Biochemist: The target is a TFIIS-type domain-containing protein from Desulfuromonadia, with this sequence: MKVTEKSLKLRCTELNLGVLKDTTFGIRFDRTSKGYMVELQYRDGTPSKVLIQEASASEAAAAVEGAALGAAAVKDAGTGKPEFVTRETFVRQGGERCPKCQSKDINLGHLVTGKGSITQLCSCVRCSLVWNSIFRLDDYDCGAAVQ

The starting design is an 82-residue minibinder: SFYFTQEDFEEFKEVLQEGGEPGEQAMMKRIVNYTVEELANSAAARKRYKPMFLEMADFLQKNATLQALLEAAQRLKEVLAQ

Predicted structure:
Amino acid sequence: MKVTEKSLKLRCTELNLGVLKDTTFGIRFDRTSKGYMVELQYRDGTPSKVLIQEASASEAAAAVEGAALGAAAVKDAGTGKPEFVTRETFVRQGGERCPKCQSKDINLGHLVTGKGSITQLCSCVRCSLVWNSIFRLDDYDCGAAVQ
Amino acid sequence: SFYFTQEDFEEFKEVLQEGGEPGEQAMMKRIVNYTVEELANSAAARKRYKPMFLEMADFLQKNATLQALLEAAQRLKEVLAQ
Repeated sequence: MKVTEKSLKLRCTELNLGVLKDTTFGIRFDRTSKGYMVELQYRDGTPSKVLIQEASASEAAAAVEGAALGAAAVKDAGTGKPEFVTRETFVRQGGERCPKCQSKDINLGHLVTGKGSITQLCSCVRCSLVWNSIFRLDDYDCGAAVQ
Repeated sequence: SFYFTQEDFEEFKEVLQEGGEPGEQAMMKRIVNYTVEELANSAAARKRYKPMFLEMADFLQKNATLQALLEAAQRLKEVLAQ
């Protein structure tokens, strides 16, 4: 489908009536003298947030689709069971990412030492998940660190 | 919540008069389906917006070429008859 002002208007209407219907915002676009502007319009009176401005139709469409993907991901997390990564995947990633949304933007709490393990309370800045990372003695090494 | 507006209906008319590519009609079909759901859940909305949506359903039945959009237009007529 060719990206035009009309197809972009239809897409925004579709999103606002569909996946965005029960969310806190809708998508609005406007034509200005310098190009297109796409913004999130909040229902509670929060000031609009500009996603892109002075954009071509193609660039505006990309911003609209990005917002739609984000909204769909949030809706799935709120209405279905979230798919947490497996324990093996979390450990392989070094515990550096949220086990739910995979964001690296996480808060690392204090360490609590126990018998045979250390736990750390963590939280995700992006999705607000709270979890404990569990550390166990794995091995020792007298190699380069001893030099 | 947003309802489908008269401005949205005018845009449908323009798109279909300019040829109405299959992808555009598929988006219109989804928009109509969302509208049918809203109208099914609100007798007040059905009463308030019936004239506009009947005109839209008639317009779509005369001008749409995508079968799924024609079927959505028929469902719109049916929900308005409740």

How does it sit?

Structural biologist: Every structure and binding effect we discuss is inferred by computation, not measured. The binder's first two helices lie against a helical stretch of the target, from K6 to L17. Binder F12, V15, M27, M28 and I31 gather around target L10, while binder E18, R30 and E38 form salt bridges with target K6, E14 and K21, respectively.

Biochemist: The first step is Y34A, in the binder's second helix, where tyrosine rests against target L17 and G18. What happens?

Structural biologist: That is expected to hurt. The binder can no longer be placed reliably, perhaps because alanine is too short to cover that patch.

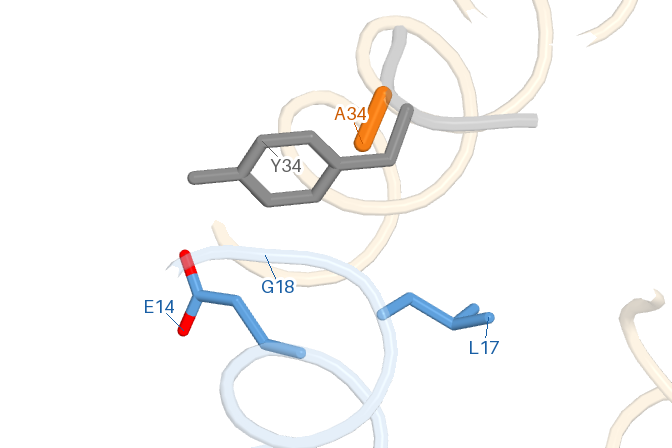
Y34A is shown near target E14, L17 and G18, with the old side chain gray, the new one orange and target residues blue. These views use one predicted model apiece and draw its polar contacts as dashes; a bond that most other predictions lack is treated as absent in the text.

Biochemist: On the same helix, M27 touches target M1, S7, L10, R11 and E14. What about M27K?

Structural biologist: It is expected to hurt, and no dependable pose emerges. A positive charge may sit poorly between the target's nonpolar L10 and positive R11.

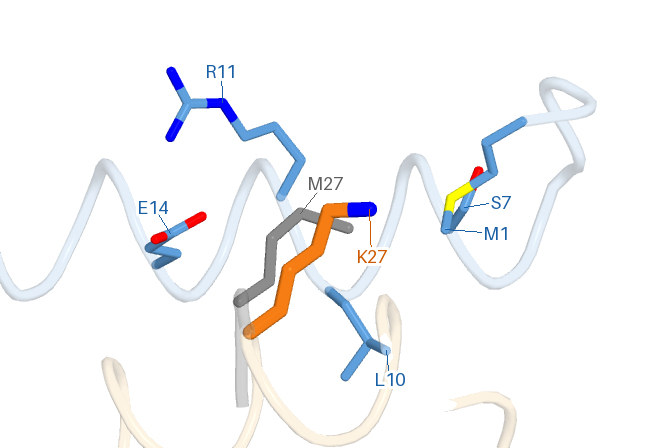
M27K is shown with target M1, S7, L10, R11 and E14.

Biochemist: E18D shortens a first-helix glutamate that lies against target K6 and pairs with its charge. Does length matter?

Structural biologist: Little difference is expected. Aspartate gives up the packing but retains the salt bridge, which may be enough.

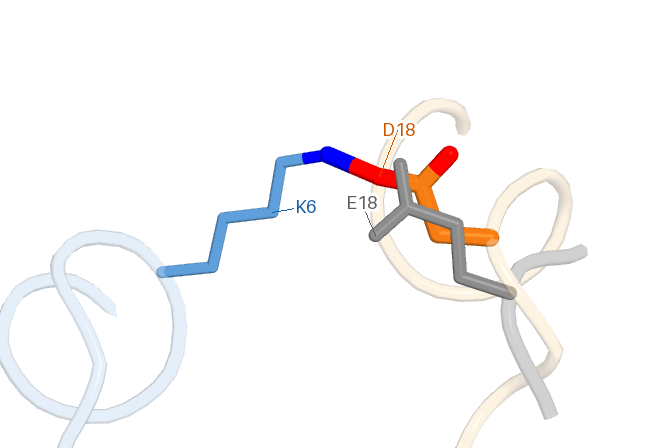
E18D appears beside target K6.

Biochemist: And F12A, removing a first-helix ring that meets target L10?

Structural biologist: The prediction is about even. Alanine still reaches target L10, although binder V15 and E24 lose touch with it, and binder E18 stops packing against target K6. The contacts don't explain why those losses are tolerated.

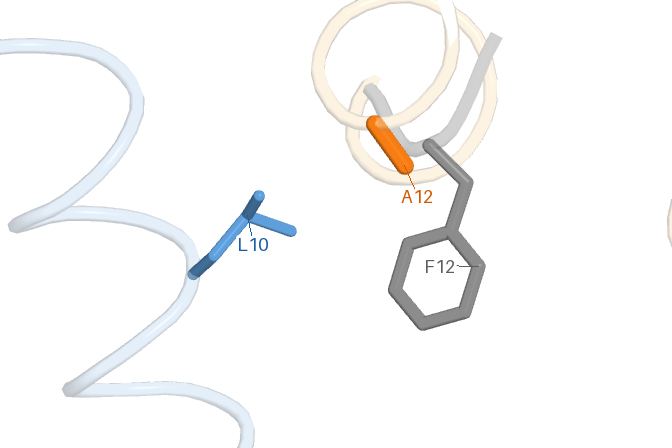
F12A is drawn with target L10.

Biochemist: M27Y puts a ring where methionine spans the target from M1 to E14. How does it fare?

Structural biologist: It is expected neither to help nor to hurt. Tyrosine keeps the same target neighbours except S7. Taken with the lysine result, this suggests the site accepts bulky, uncharged side chains of different shapes.

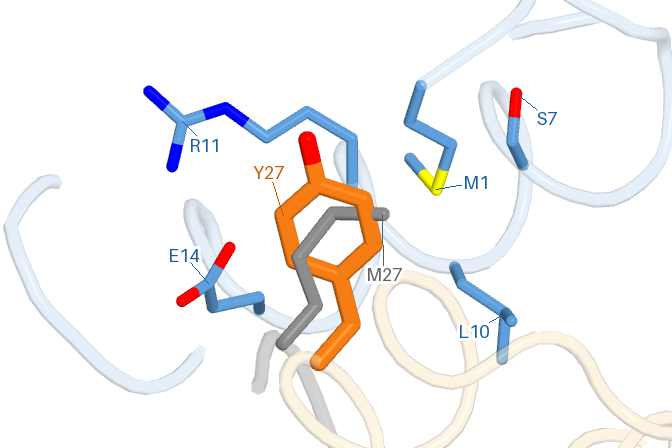
M27Y appears among target M1, S7, L10, R11 and E14.

Biochemist: What of R30Y? That second-helix arginine leans on target E14 and forms a salt bridge with it.

Structural biologist: This change is expected to hurt badly, and it leaves the binder's placement uncertain. Tyrosine has no positive charge to offer the glutamate, so losing the bridge is the likely cause.

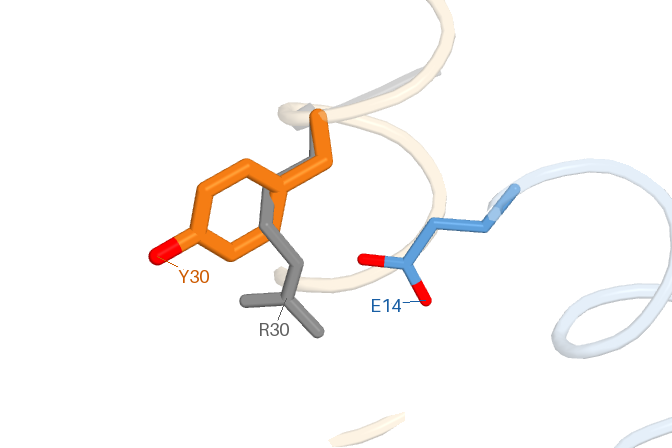
R30Y is shown near target E14, with the variant overlaid on the earlier design's pose.

Biochemist: Y34F takes the hydroxyl off the ring lying over target L17 and G18. Any effect?

Structural biologist: Essentially none is predicted. Phenylalanine covers the same residues. Given the alanine result, the ring seems to be the useful part.

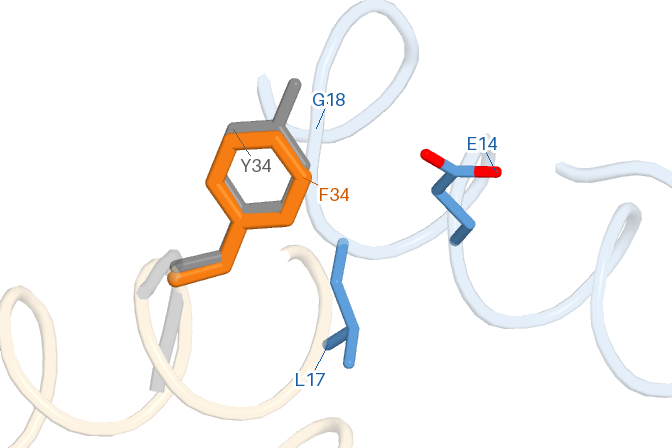
Y34F is drawn with target E14, L17 and G18.

Biochemist: S42D adds a negative charge in a binder loop, where serine has no lasting contact with the target. What follows?

Structural biologist: It looks neutral. Aspartate finds no steady partner either, presumably being too far away.

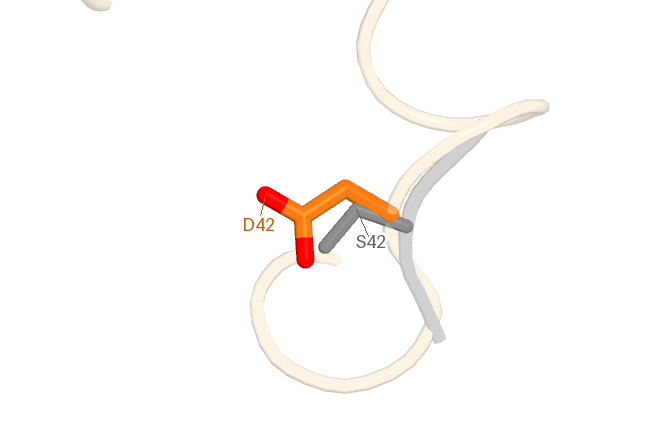
S42D is shown with the old binder overlaid on the new pose and no target residue close enough to draw.

Biochemist: And Q17R, replacing a first-helix glutamate that also lacks a regular target partner?

Structural biologist: Again, no real shift is expected, and arginine stays out of the interface. No change so far is kept, so the starting design remains the running best.

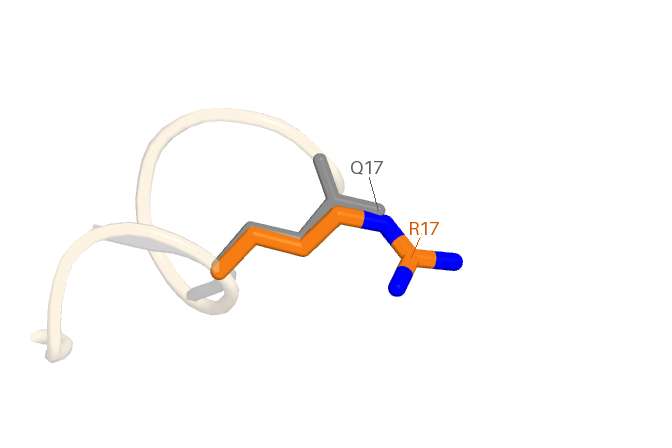
Q17R is shown with the old binder superimposed on the new pose and no target residue nearby.

Biochemist: In the first helix, E11 lies against target K9. What does E11L do?

Structural biologist: It is expected to help greatly, and this becomes the running best. Leucine touches target K6 and L10 as well as K9. Lysine has a long hydrocarbon stem beneath its charged tip, so these residues probably form a greasy patch that suits leucine better than glutamate.

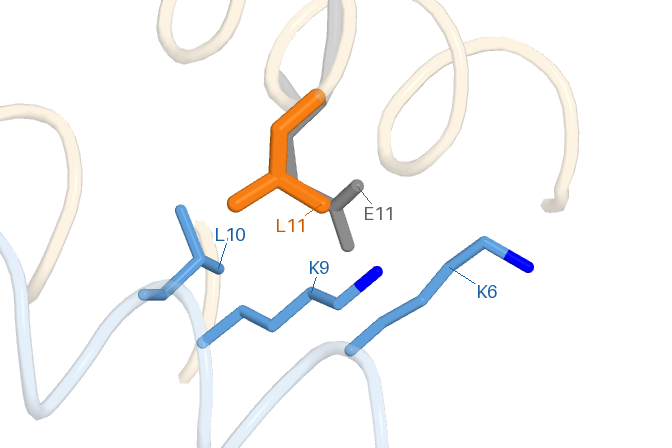
E11L appears with target K6, K9 and L10.

Biochemist: With L11 carried forward, the next step is I31M. That second-helix isoleucine contacts target L10, T13 and E14. Can methionine stand in?

Structural biologist: The swap is expected to hurt severely. Methionine keeps target T13 and E14 but trades L10 for L17. Being nonpolar seems insufficient here, and isoleucine's compact, branched shape may fit better against target L10.

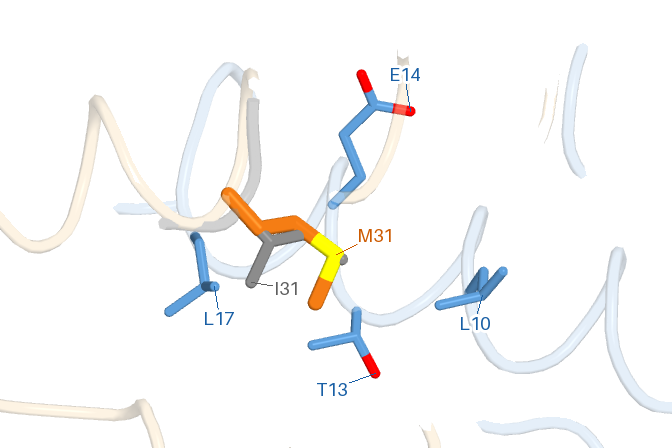
I31M is shown with target L10, T13, E14 and L17.

Biochemist: G23, in the second helix, only grazes target M1. How about G23Y?

Structural biologist: The expected result is a draw, so glycine stays. Tyrosine rests on target M1 and S7 and hydrogen-bonds to the backbone of target K2, but binder I31 loses target L10. The gains and the loss may cancel.

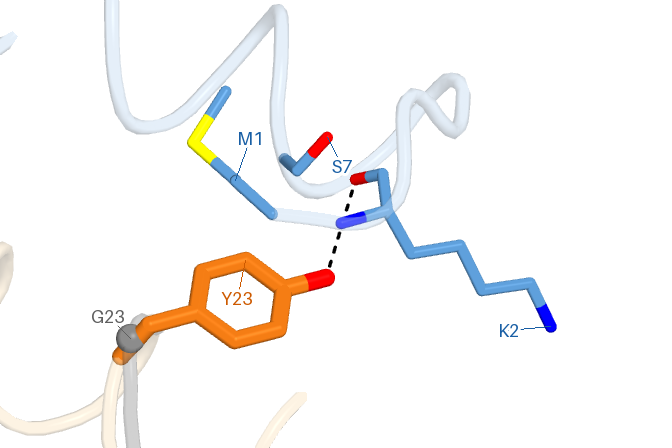
G23Y is drawn beside target M1, K2 and S7.

Biochemist: L11F enlarges the side chain sitting among target K6, K9 and L10. What is the prediction?

Structural biologist: Relative to leucine, it is expected to hurt. The ring touches the same residues, but binder D8 loses its hydrogen bond to target T13, and binder E14 and E18 no longer pack against target K6. The extra bulk may nudge the first helix out of position.

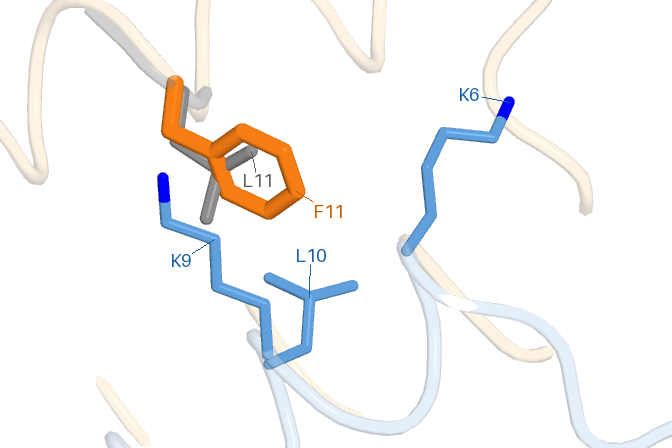
L11F is shown with target K6, K9 and L10, the old binder overlaid on the new pose.

Biochemist: F4A trims a ring in the binder's opening loop that rests on target L17. Which way does that go?

Structural biologist: Trimming it is expected to help, and A4 joins L11 in the running best. Alanine only brushes target L17, while binder F2 gains contact with target K21. The smaller residue may let the loop settle more comfortably.

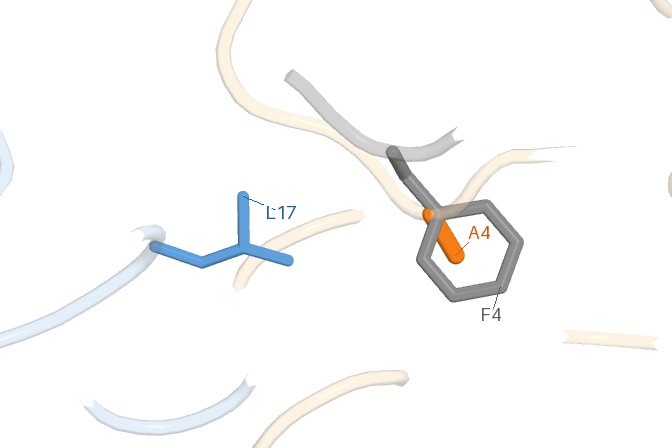
F4A appears next to target L17.

Biochemist: In that loop, F2 now lies against target K21 and R43. What about F2L?

Structural biologist: No appreciable effect is expected, so phenylalanine stays. Leucine makes only glancing contact with target L17 and K21. That suggests the ring's packing is dispensable, and may not explain the previous step's gain.

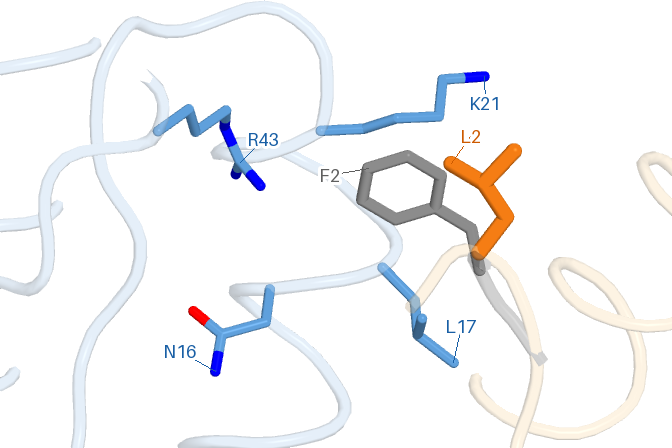
F2L is drawn with target N16, L17, K21 and R43.

Biochemist: I31H brings a polar ring to where isoleucine meets target L10, T13 and E14. How does it compare?

Structural biologist: It is expected to hurt a great deal. Histidine hydrogen-bonds to target T13 and touches L17, but leaves L10 and E14. Binder D8 loses its own bond to target T13, while binder F2 and L11 lose target K21 and K6, respectively. As with methionine, a poor fit in isoleucine's place is the likely problem.

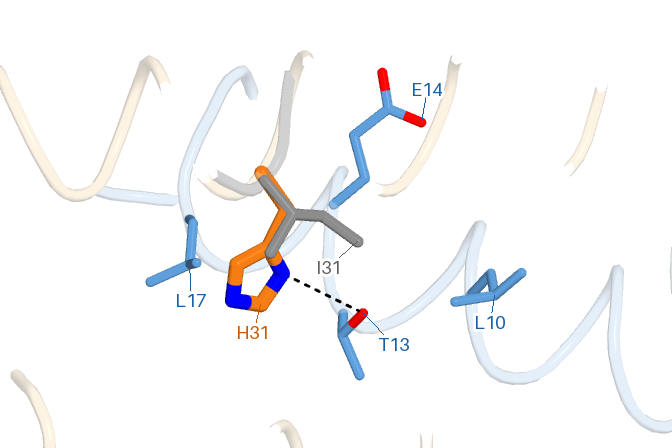
I31H appears with target L10, T13, E14 and L17.

Biochemist: And L11D, putting a short acid where leucine contacts target K6, K9 and L10?

Structural biologist: That is expected to hurt. Aspartate touches only target K9, as the original glutamate does. Despite the nearby lysines, nonpolar coverage seems to count for more here than opposite charge.

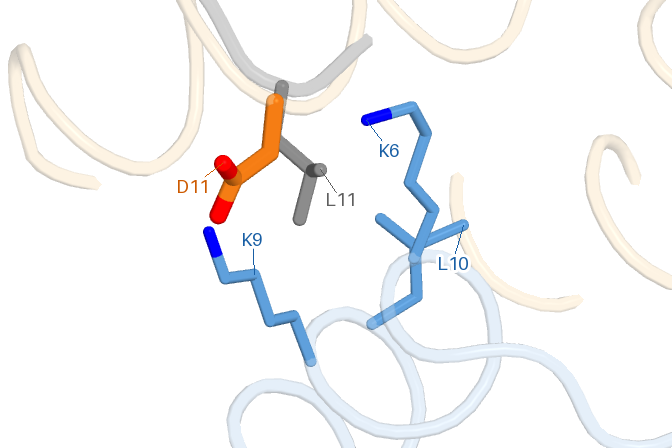
L11D is shown beside target K6, K9 and L10.

Biochemist: Which design comes out best overall?

Structural biologist: The one carrying F4A/E11L. Together the changes are expected to help greatly over the start, and the interface is predicted with confidence. Its sequence is: SFYATQEDFELFKEVLQEGGEPGEQAMMKRIVNYTVEELANSAAARKRYKPMFLEMADFLQKNATLQALLEAAQRLKEVLAQ

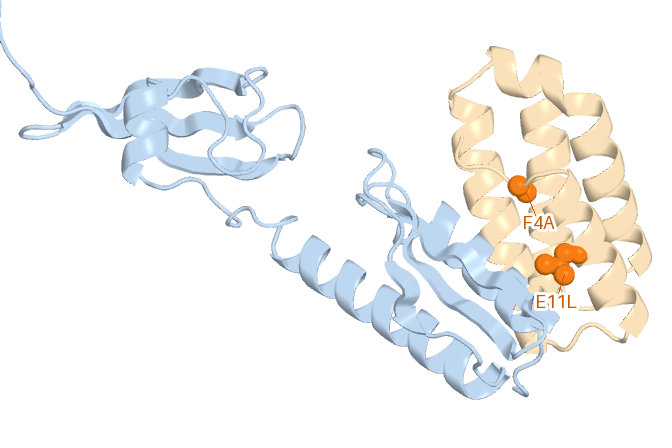
The whole final complex is shown with the target pale blue, the binder pale orange and the side chains changed by F4A/E11L as orange spheres.

Biochemist: So what does this target want from a binder?

Structural biologist: The predictions favor well-fitted nonpolar side chains along the target's K6 to L17 stretch. On the binder, that means leucine at 11, isoleucine at 31, a bulky uncharged residue such as methionine or tyrosine at 27, and an aromatic ring at 34. They also favor arginine at 30 to pair with target E14, and a small alanine at 4. Around these, binder D8 hydrogen-bonds to target T13 and binder acids pair with target K6 and K21. Binder positions 2, 12, 17, 18, 23 and 42 tolerate the changes tried, without gain. The predictions argue against an acid or phenylalanine at 11, lysine at 27, tyrosine at 30, methionine or histidine at 31, and removing the ring at 34.